# Side-chain swaps in a minibinder against a sigma-70 region 4 protein

Target sequence: MSQREVLIMLAHAQWCAACRGRLVADPDAVFIGRALSAAEKEILTRLTEEDFTTPGTLARALEITVSEIQSYNEHPVARLRHF

Starting binder, 94 residues: SNPIKLFSEAQKERLLGVLDRLKNSAMRVYAKANPEGKEVISNLIRDIYETADAIRENRFTESYLEQLERIAERVADPDLRREALEAIEVIRRN

Folding the sequences together gives this model.
């Protein structure tokens, strides 16, 4: 559940520059209403715009696989869940 | 159990826009609310996201609106409460 939430948010942030900017600039506002653990919030808070340069860069920043980073790219929630 | 209600792609675009505008209004009120108000508005935003997800995933039912209505009625800010109830009615009519 929580990992799914993170991956959906990141799938959206990879293509939506406006939401990516909000996540980087004001992550606490992005977290309102989301079921994220403290550990997940901490990981997301550390992300920078540079971490989104490629799926590989993002995967390394999160210490997960590129396959995992891209698992929700086609998911309709990821495309429309603006934050 | 409430039946799933399906929306066309055009309807989804409109209804998701309604929910996005409501979420943005809720964020603005959240910023100035006291701790009790922040808790209510956080629950409202959660329920907005869950409703949007259900519409997107073709699993929307009236139960989502009933939940939104319950939390909207607890919102102290009268303009946000009115906006939330209006958004619920827009979705219900579609």
């Amino acid at each position: 559940m929580s990992q799914r939430e993170v991956l959906i948010m990141l799938a959206h942030a990879q293509w939506c520059a406006a939401c990516r900017g909000r996540l980087v600039a004001d992550p606490d506002a992005v977290f309102i209403g989301r079921a994220l653990s403290a550990a997940e919030k901490e990981i997301l808070t550390r992300l920078t715009e540079e971490d989104f340069t490629t799926p590989g860069t993002l995967a390394r920043a999160l210490e997960i696989t590129v396959s995992e980073i891209q698992s929700y790219n086609e998911h309709p929630v990821a495309r429309l869940r603006h934050f | 159990s409430n039946p799933i209600k399906l929306f066309s792609e055009a309807q989804k675009e409109r209804l998701l826009g309604v929910l996005d505008r409501l979420k943005n209004s809720a964020m603005r009120v959240y910023a100035k609310a006291n701790p009790e108000g922040k808790e209510v508005i956080s629950n409202l935003i959660r329920d907005i996201y869950e409703t949007a997800d259900a519409i997107r995933e073709n699993r929307f039912t009236e139960s989502y609106l009933e939940q939104l209505e319950r939390i909207a009625e607890r919102v102290a800010d009268p303009d946000l409460r009115r906006e939330a109830l209006e958004a619920i009615e827009v979705i219900r009519r579609n």

The target is an RNA polymerase sigma-70 region 4 domain-containing protein from Chloroflexota, or possibly one domain of it. Its site combines helical residues Arg4, Ala29, Pro76, Val77 and Leu80 with loop residues Ile32, Gly33, Arg34, His75, Arg81, His82 and Phe83. All structures and binding effects here are computed, not measured. Swaps are made in the parent sequence, meaning the best binder so far.

## Candidate 1

Would p.Leu16Ile + p.Tyr30Phe + p.Glu57Thr likely compromise the binder's hold?

Prediction: Yes, likely. The swaps remove a hydroxyl and a charge and add two beta-branched residues, which helices generally disfavor. Neither design is reliably placed on the target, so contacts offer no explanation.

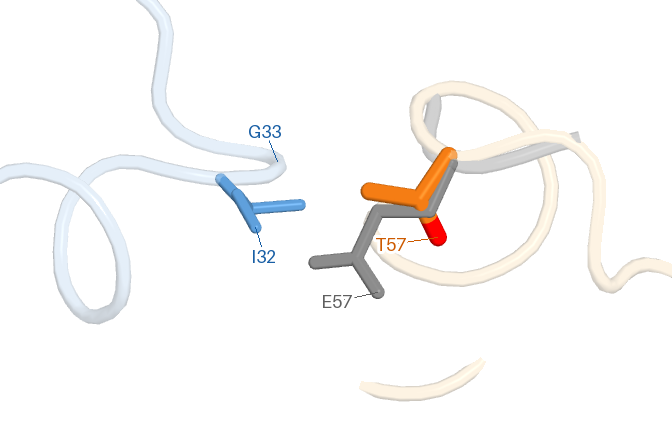
p.Glu57Thr near target Ile32 and Gly33 (blue), old side chain gray and new orange, with the parent overlaid on the new pose. These views use one predicted model apiece and draw its polar contacts as dashes; the text counts only contacts that most of the models share.

## Candidate 2

Would p.Arg46Tyr + p.Tyr49Asp + p.Asp53Leu bind better or worse than the parent sequence?

Prediction: Worse. Charged and aromatic groups are rearranged along the binder's second helix, but their partners remain uncertain.

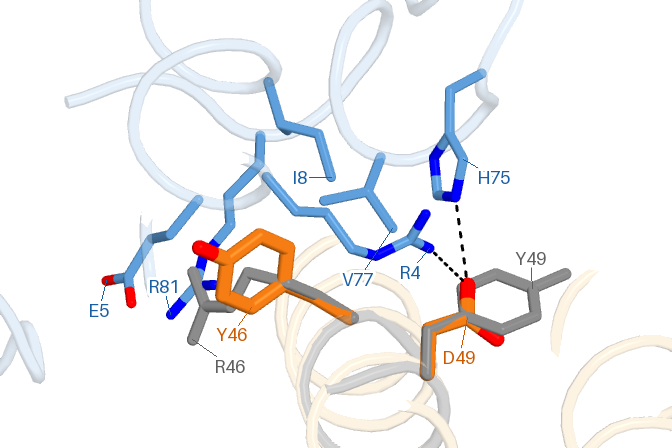
p.Arg46Tyr + p.Tyr49Asp near target Arg4, His75 and Arg81, with the parent overlaid on the new pose.

## Candidate 3

Which word fits binding with p.Leu16Pro + p.Asp20Glu + p.Tyr49Phe: stronger or weaker?

Prediction: Neither; about equal. Proline usually disrupts helices, but a parent with no settled placement may have little to lose.

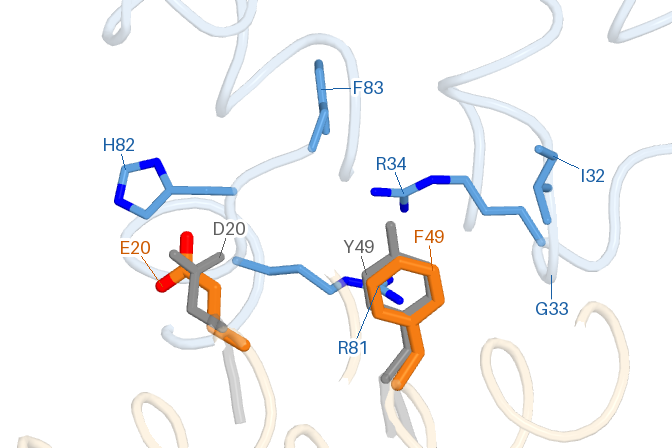
p.Asp20Glu + p.Tyr49Phe near target Arg34, Arg81 and His82.

## Candidate 4

Would p.Leu16Arg + p.Tyr30Phe + p.Glu57Val likely loosen the hold?

Prediction: Yes, probably. The binder's first helix gains a positive charge and its second loses a negative one. No dependable interface emerges to explain the decline.

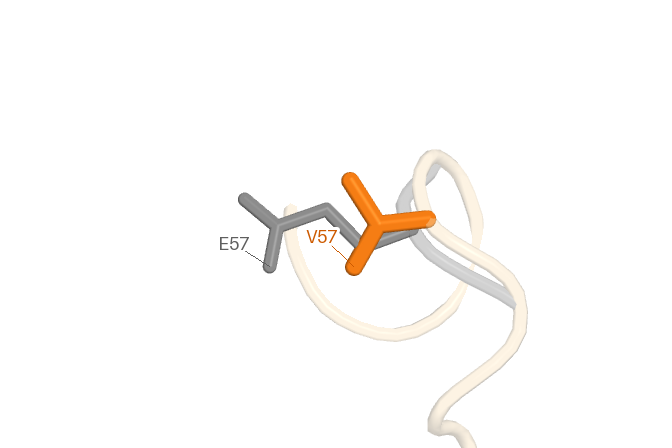
p.Glu57Val with the parent overlaid on the new pose and no target residue close enough to draw.

## Candidate 5

Would p.Met27Trp + p.Ile45Leu + p.Arg46Leu bind better or worse than the parent sequence?

Prediction: Worse. Extra hydrophobic surface on the first two helices leaves the binder's placement unresolved.

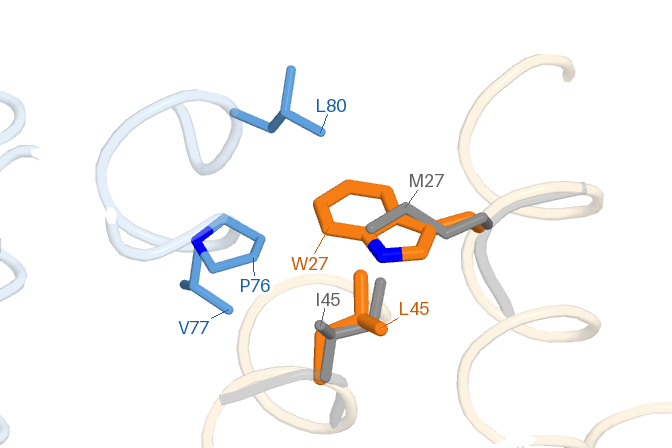
p.Met27Trp + p.Ile45Leu near target Pro76, Val77 and Leu80, with the parent overlaid on the new pose.

## Candidate 6

Is binding stronger or weaker with p.Tyr30Ile + p.Ser42Trp + p.Glu57Leu?

Prediction: Weaker. Again the binder becomes greasier without finding a clear position, suggesting that hydrophobicity alone is insufficient.

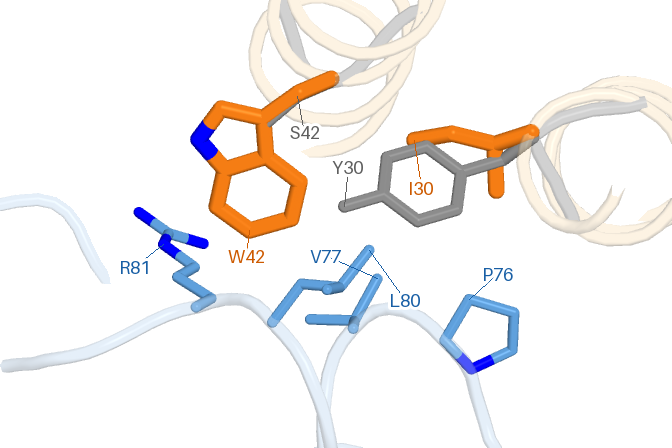
p.Tyr30Ile + p.Ser42Trp near target Pro76, Leu80 and Arg81, with the parent overlaid on the new pose.

## Candidate 7

Would p.Arg46Lys + p.Tyr49Trp + p.Glu57Gly likely compromise the hold?

Prediction: Yes, likely. Glycine may destabilize the binder's second helix, though there are no trustworthy contacts to interpret. The starting design remains the parent sequence.

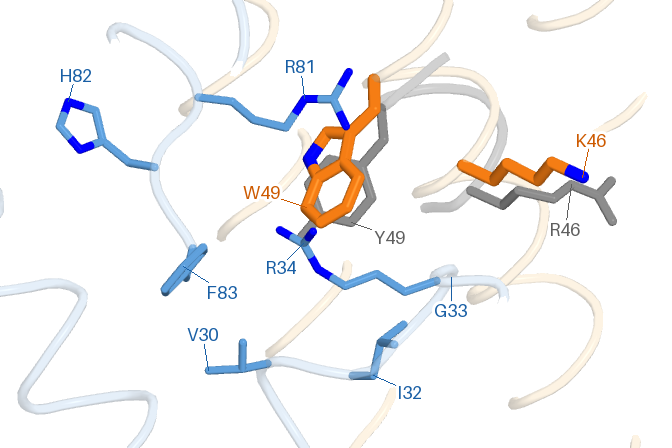
p.Arg46Lys + p.Tyr49Trp near target Gly33, Arg34 and Arg81.

## Candidate 8

Would p.Asp20Trp + p.Ala52Val + p.Arg56Leu bind better or worse than the parent sequence?

Prediction: Far better, and this becomes the parent sequence. The binder now has a well-defined placement. Its Leu56 rests on target Pro76, Val77 and Leu80, Val52 lies against target Arg81, and Trp20 grazes target His82.

Leucine plausibly suits that nonpolar patch better than arginine, whose charge may also be unwelcome at an arginine-rich site. The swaps arrive together, so none earns sole credit.

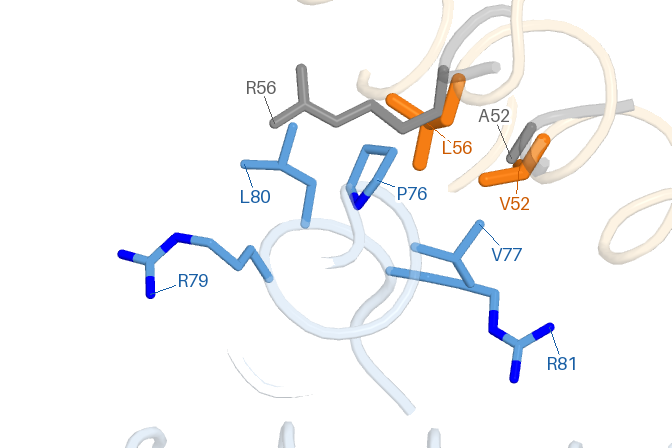
p.Ala52Val + p.Arg56Leu near target Pro76, Val77, Leu80 and Arg81.

## Candidate 9

Which word fits binding with p.Leu16Val + p.Ser42Thr + p.Tyr49Phe: stronger or weaker?

Prediction: Stronger, and all three swaps carry forward. Binder Thr42 presses against target Ile32, which serine only brushes, perhaps thanks to its extra methyl group. Binder Phe49 keeps tyrosine's contacts with target Gly33, Arg34 and Arg81, while Val16, like leucine, only skims target Leu80. Binder Lys23 also gains a hydrogen bond to the target's Phe83 backbone, which may contribute.

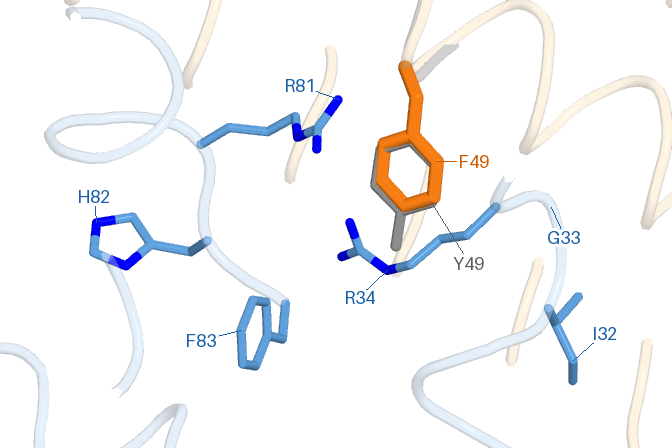
p.Tyr49Phe near target Gly33, Arg34 and Arg81.

## Candidate 10

Would p.Lys23Glu + p.Phe49Tyr + p.Glu57Leu likely compromise the hold?

Prediction: Yes, severely. The binder shifts, and its positions 49 and 57 lose steady contact, including Glu57's salt bridge to target Arg4 and hydrogen bond to target His75. Position 23 trades its bond to target Phe83 for a salt bridge with target Arg81, apparently too little compensation.

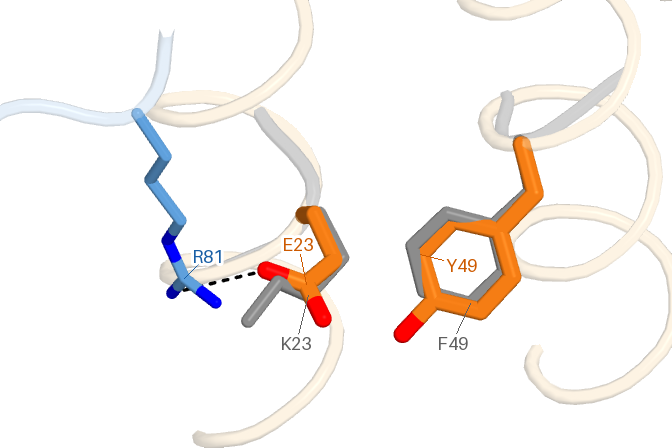
p.Lys23Glu + p.Phe49Tyr with target Arg81, the parent overlaid on the new pose.

## Candidate 11

Would p.Met27Leu + p.Gln67Arg + p.Leu85Tyr bind better or worse than the parent sequence?

Prediction: Neither; about the same, so the parent stays. Binder Leu27 keeps methionine's contact with target Ile32 but loses target Ala29, suggesting that the latter contact is dispensable. Binder positions 67 and 85 make no lasting target contact before or after.

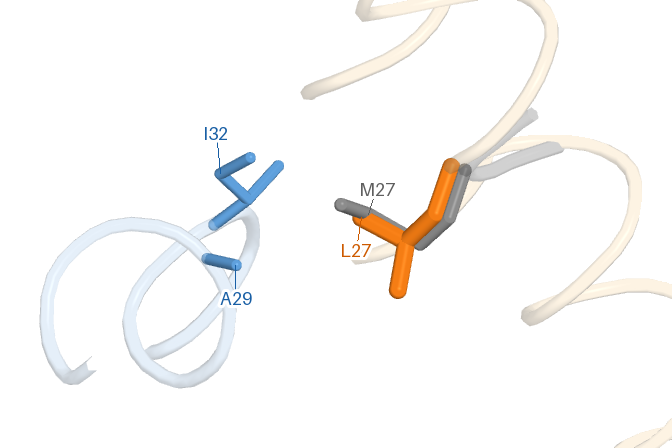
p.Met27Leu near target Ala29 and Ile32.

## Candidate 12

Is binding stronger or weaker with p.Lys23Arg + p.Arg46Asn + p.Phe49Val?

Prediction: Weaker. Binder Arg23 loses lysine's bond to target Phe83 and sits near target Arg34, where like charges may repel. The smaller Val49 retains target Arg81 but no longer reaches target Gly33 or Arg34. These costs seem to outweigh Asn46's new hydrogen bond to the target's Gly33 backbone and Trp20's added contact with target Phe83.

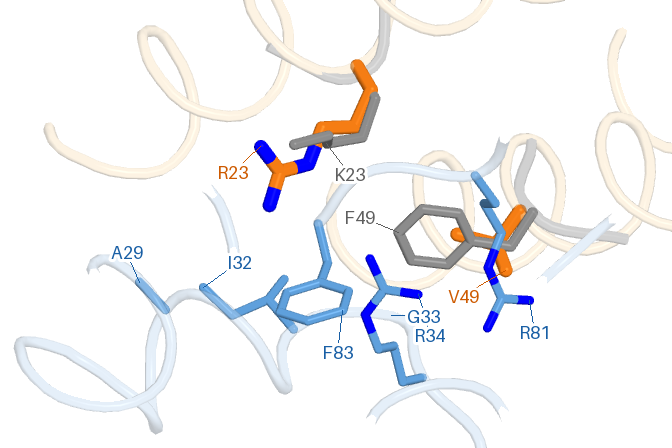
p.Lys23Arg + p.Phe49Val near target Arg34, Arg81 and Phe83.

## Candidate 13

Would p.Thr42Glu + p.Arg46Lys + p.Phe49Gln likely loosen the hold?

Prediction: Yes, probably. Binder positions 42 and 46 still meet target Ile32 and Gly33, respectively. Gln49 keeps target Arg34 and hydrogen-bonds to the target's Gly33 backbone, but loses target Arg81. Giving up the broad ring may be costly, as may placing a charge against nonpolar target Ile32.

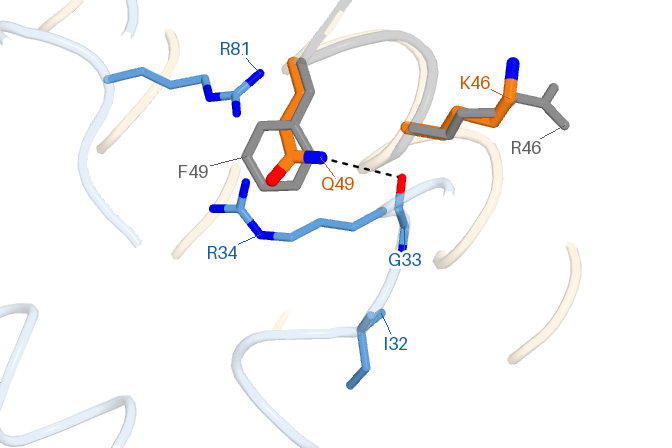
p.Arg46Lys + p.Phe49Gln near target Gly33, Arg34 and Arg81.

## Candidate 14

Would p.Thr42Ala + p.Phe49Tyr + p.Leu56Phe bind better or worse than the parent sequence?

Prediction: Worse. Binder Ala42 only grazes target Ile32, Phe56 loses leucine's contact with target Leu80, and Tyr49 hydrogen-bonds to target Arg34 but leaves target Arg81. The binder shifts, its Lys23 moving from target Phe83 to join Trp20 in bonding to the target's His82 backbone. The new bonds apparently cannot make up for a poorer fit.

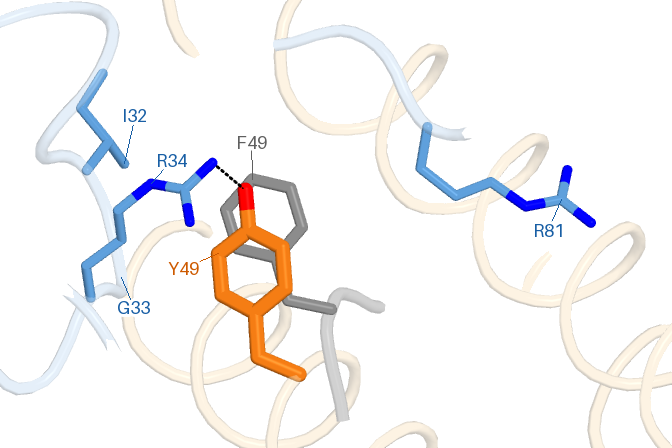
p.Phe49Tyr near target Gly33, Arg34 and Arg81.

## Candidate 15

Which word fits binding with p.Phe49Met + p.Val52Met + p.Asp53Ser: stronger or weaker?

Prediction: Neither; about equal, and the swaps are not kept. Both methionines preserve their predecessors' contacts, and Met49 adds a backbone hydrogen bond to target Arg81. Ser53 replaces the salt bridge to that arginine with a hydrogen bond, while binder Glu57 loses its bond to target His75. Gains and losses may cancel.

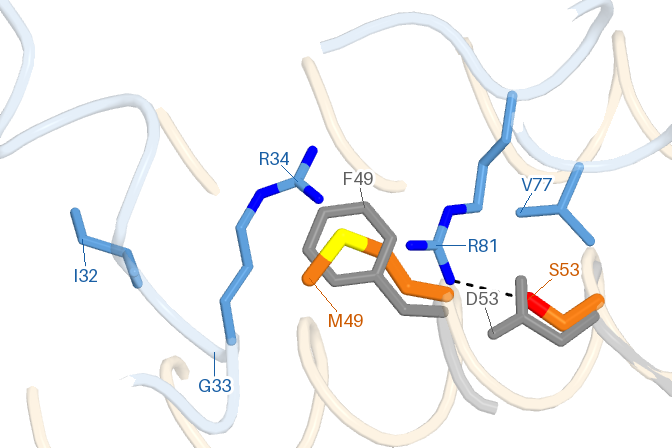
p.Phe49Met + p.Asp53Ser near target Arg34, Val77 and Arg81.

## Candidate 16

Would p.Met27Val + p.Tyr30Trp + p.Asp53Glu likely compromise the hold?

Prediction: Unlikely; the hold probably stays the same, and the parent is retained. Binder Glu53 keeps aspartate's salt bridge to target Arg81 and adds one to target Arg4, while Phe49 gains a backbone hydrogen bond to target Arg81. Trp30, like tyrosine, leans on target Ile32. The shorter Val27 only brushes target Ala29 and Ile32, possibly offsetting the gains.

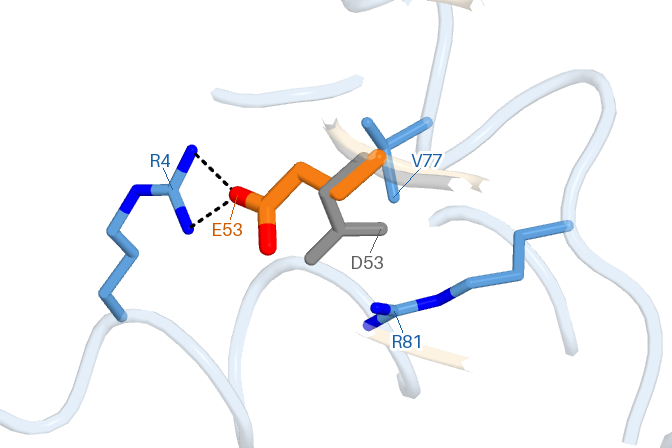
p.Asp53Glu near target Arg4, Val77 and Arg81.

## Candidate 17

Would p.Lys23Glu + p.Asp53Lys + p.Glu57Asp bind better or worse than the parent sequence?

Prediction: Far worse. The binder no longer has a reliable placement, so only the parent's contacts offer clues. Lys53 may repel target Arg81, the shorter Asp57 may fail to reach target Arg4 and His75, and Glu23 cannot donate lysine's hydrogen bond to target Phe83.

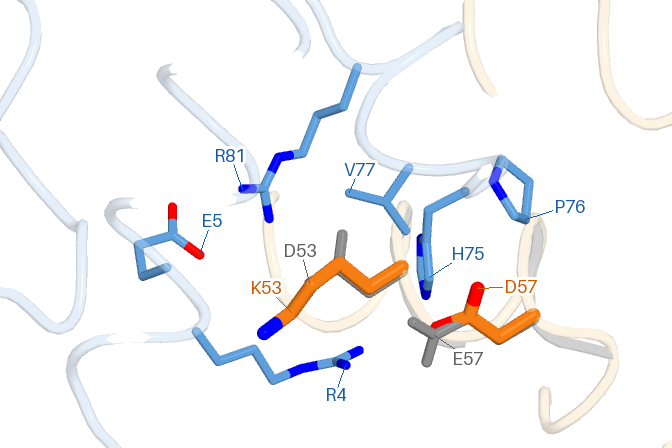
p.Asp53Lys + p.Glu57Asp near target Arg4, His75 and Arg81, with the candidate overlaid on the parent's pose.

## Candidate 18

Is binding stronger or weaker with p.Lys23Glu + p.Arg46Ala + p.Glu57Leu?

Prediction: Much weaker. The binder repositions: Glu23 leaves target Phe83 and takes over Glu57's partners, target Arg4 and His75. Leu57 lands on target Ile32 and Gly33, and Ala46 loses arginine's contact with that glycine. Relocating the acid seems a poor substitute for the parent's arrangement.

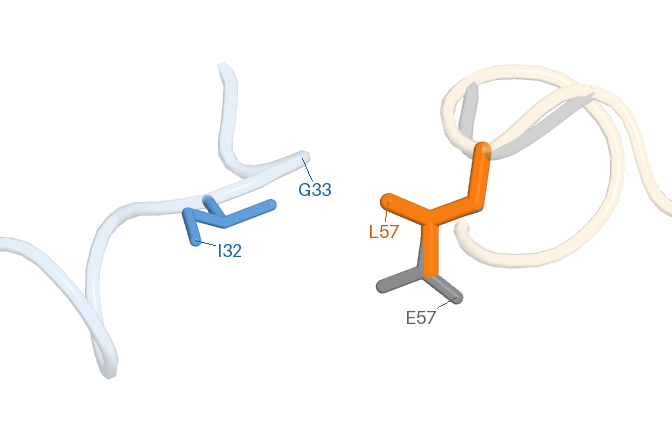
p.Glu57Leu near target Ile32 and Gly33, with the parent overlaid on the new pose.

## What does this target want from a binder?

Candidate 9 is the best design overall, with predicted binding far better than the start. It carries p.Leu16Val + p.Asp20Trp + p.Ser42Thr + p.Tyr49Phe + p.Ala52Val + p.Arg56Leu.

Final sequence: SNPIKLFSEAQKERLVGVLWRLKNSAMRVYAKANPEGKEVITNLIRDIFETVDAILENRFTESYLEQLERIAERVADPDLRREALEAIEVIRRN

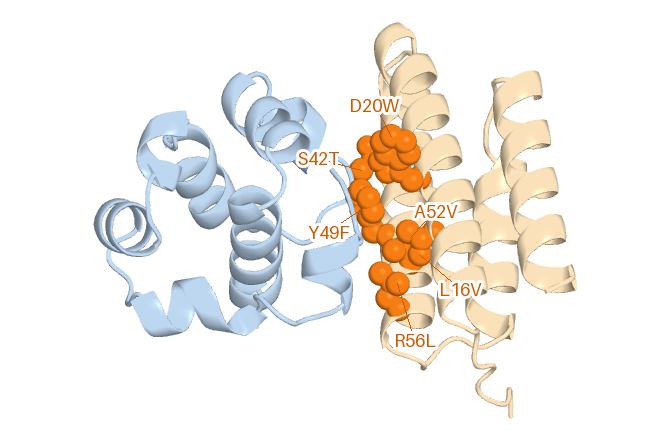
The final complex, target pale blue and binder pale orange, with side chains that differ from the start as orange spheres.

The predictions favor an interface carried mainly by the binder's second helix, though grouped swaps make each position's role an inference. Leucine at 56 suits target Pro76, Val77 and Leu80. Phenylalanine or methionine at 49 spans target Gly33, Arg34 and Arg81, with valine or methionine at 52 also against Arg81. Glutamate at 57 pairs with target Arg4 and His75, and an acid at 53 pairs with target Arg81, although serine appears tolerable.

Binder Met27, Tyr30, Thr42, Ile45 and Arg46 cover the target's Ile32–Gly33 loop, while binder Trp20 and Lys23 meet target His82 and Phe83.

The predictions disfavor candidates that put lysine at binder position 53, replace Glu57 or Lys23, use valine or glutamine at 49, or enlarge Leu56 to phenylalanine. Extra hydrogen bonds bring no predicted benefit here when close packing is lost along the way.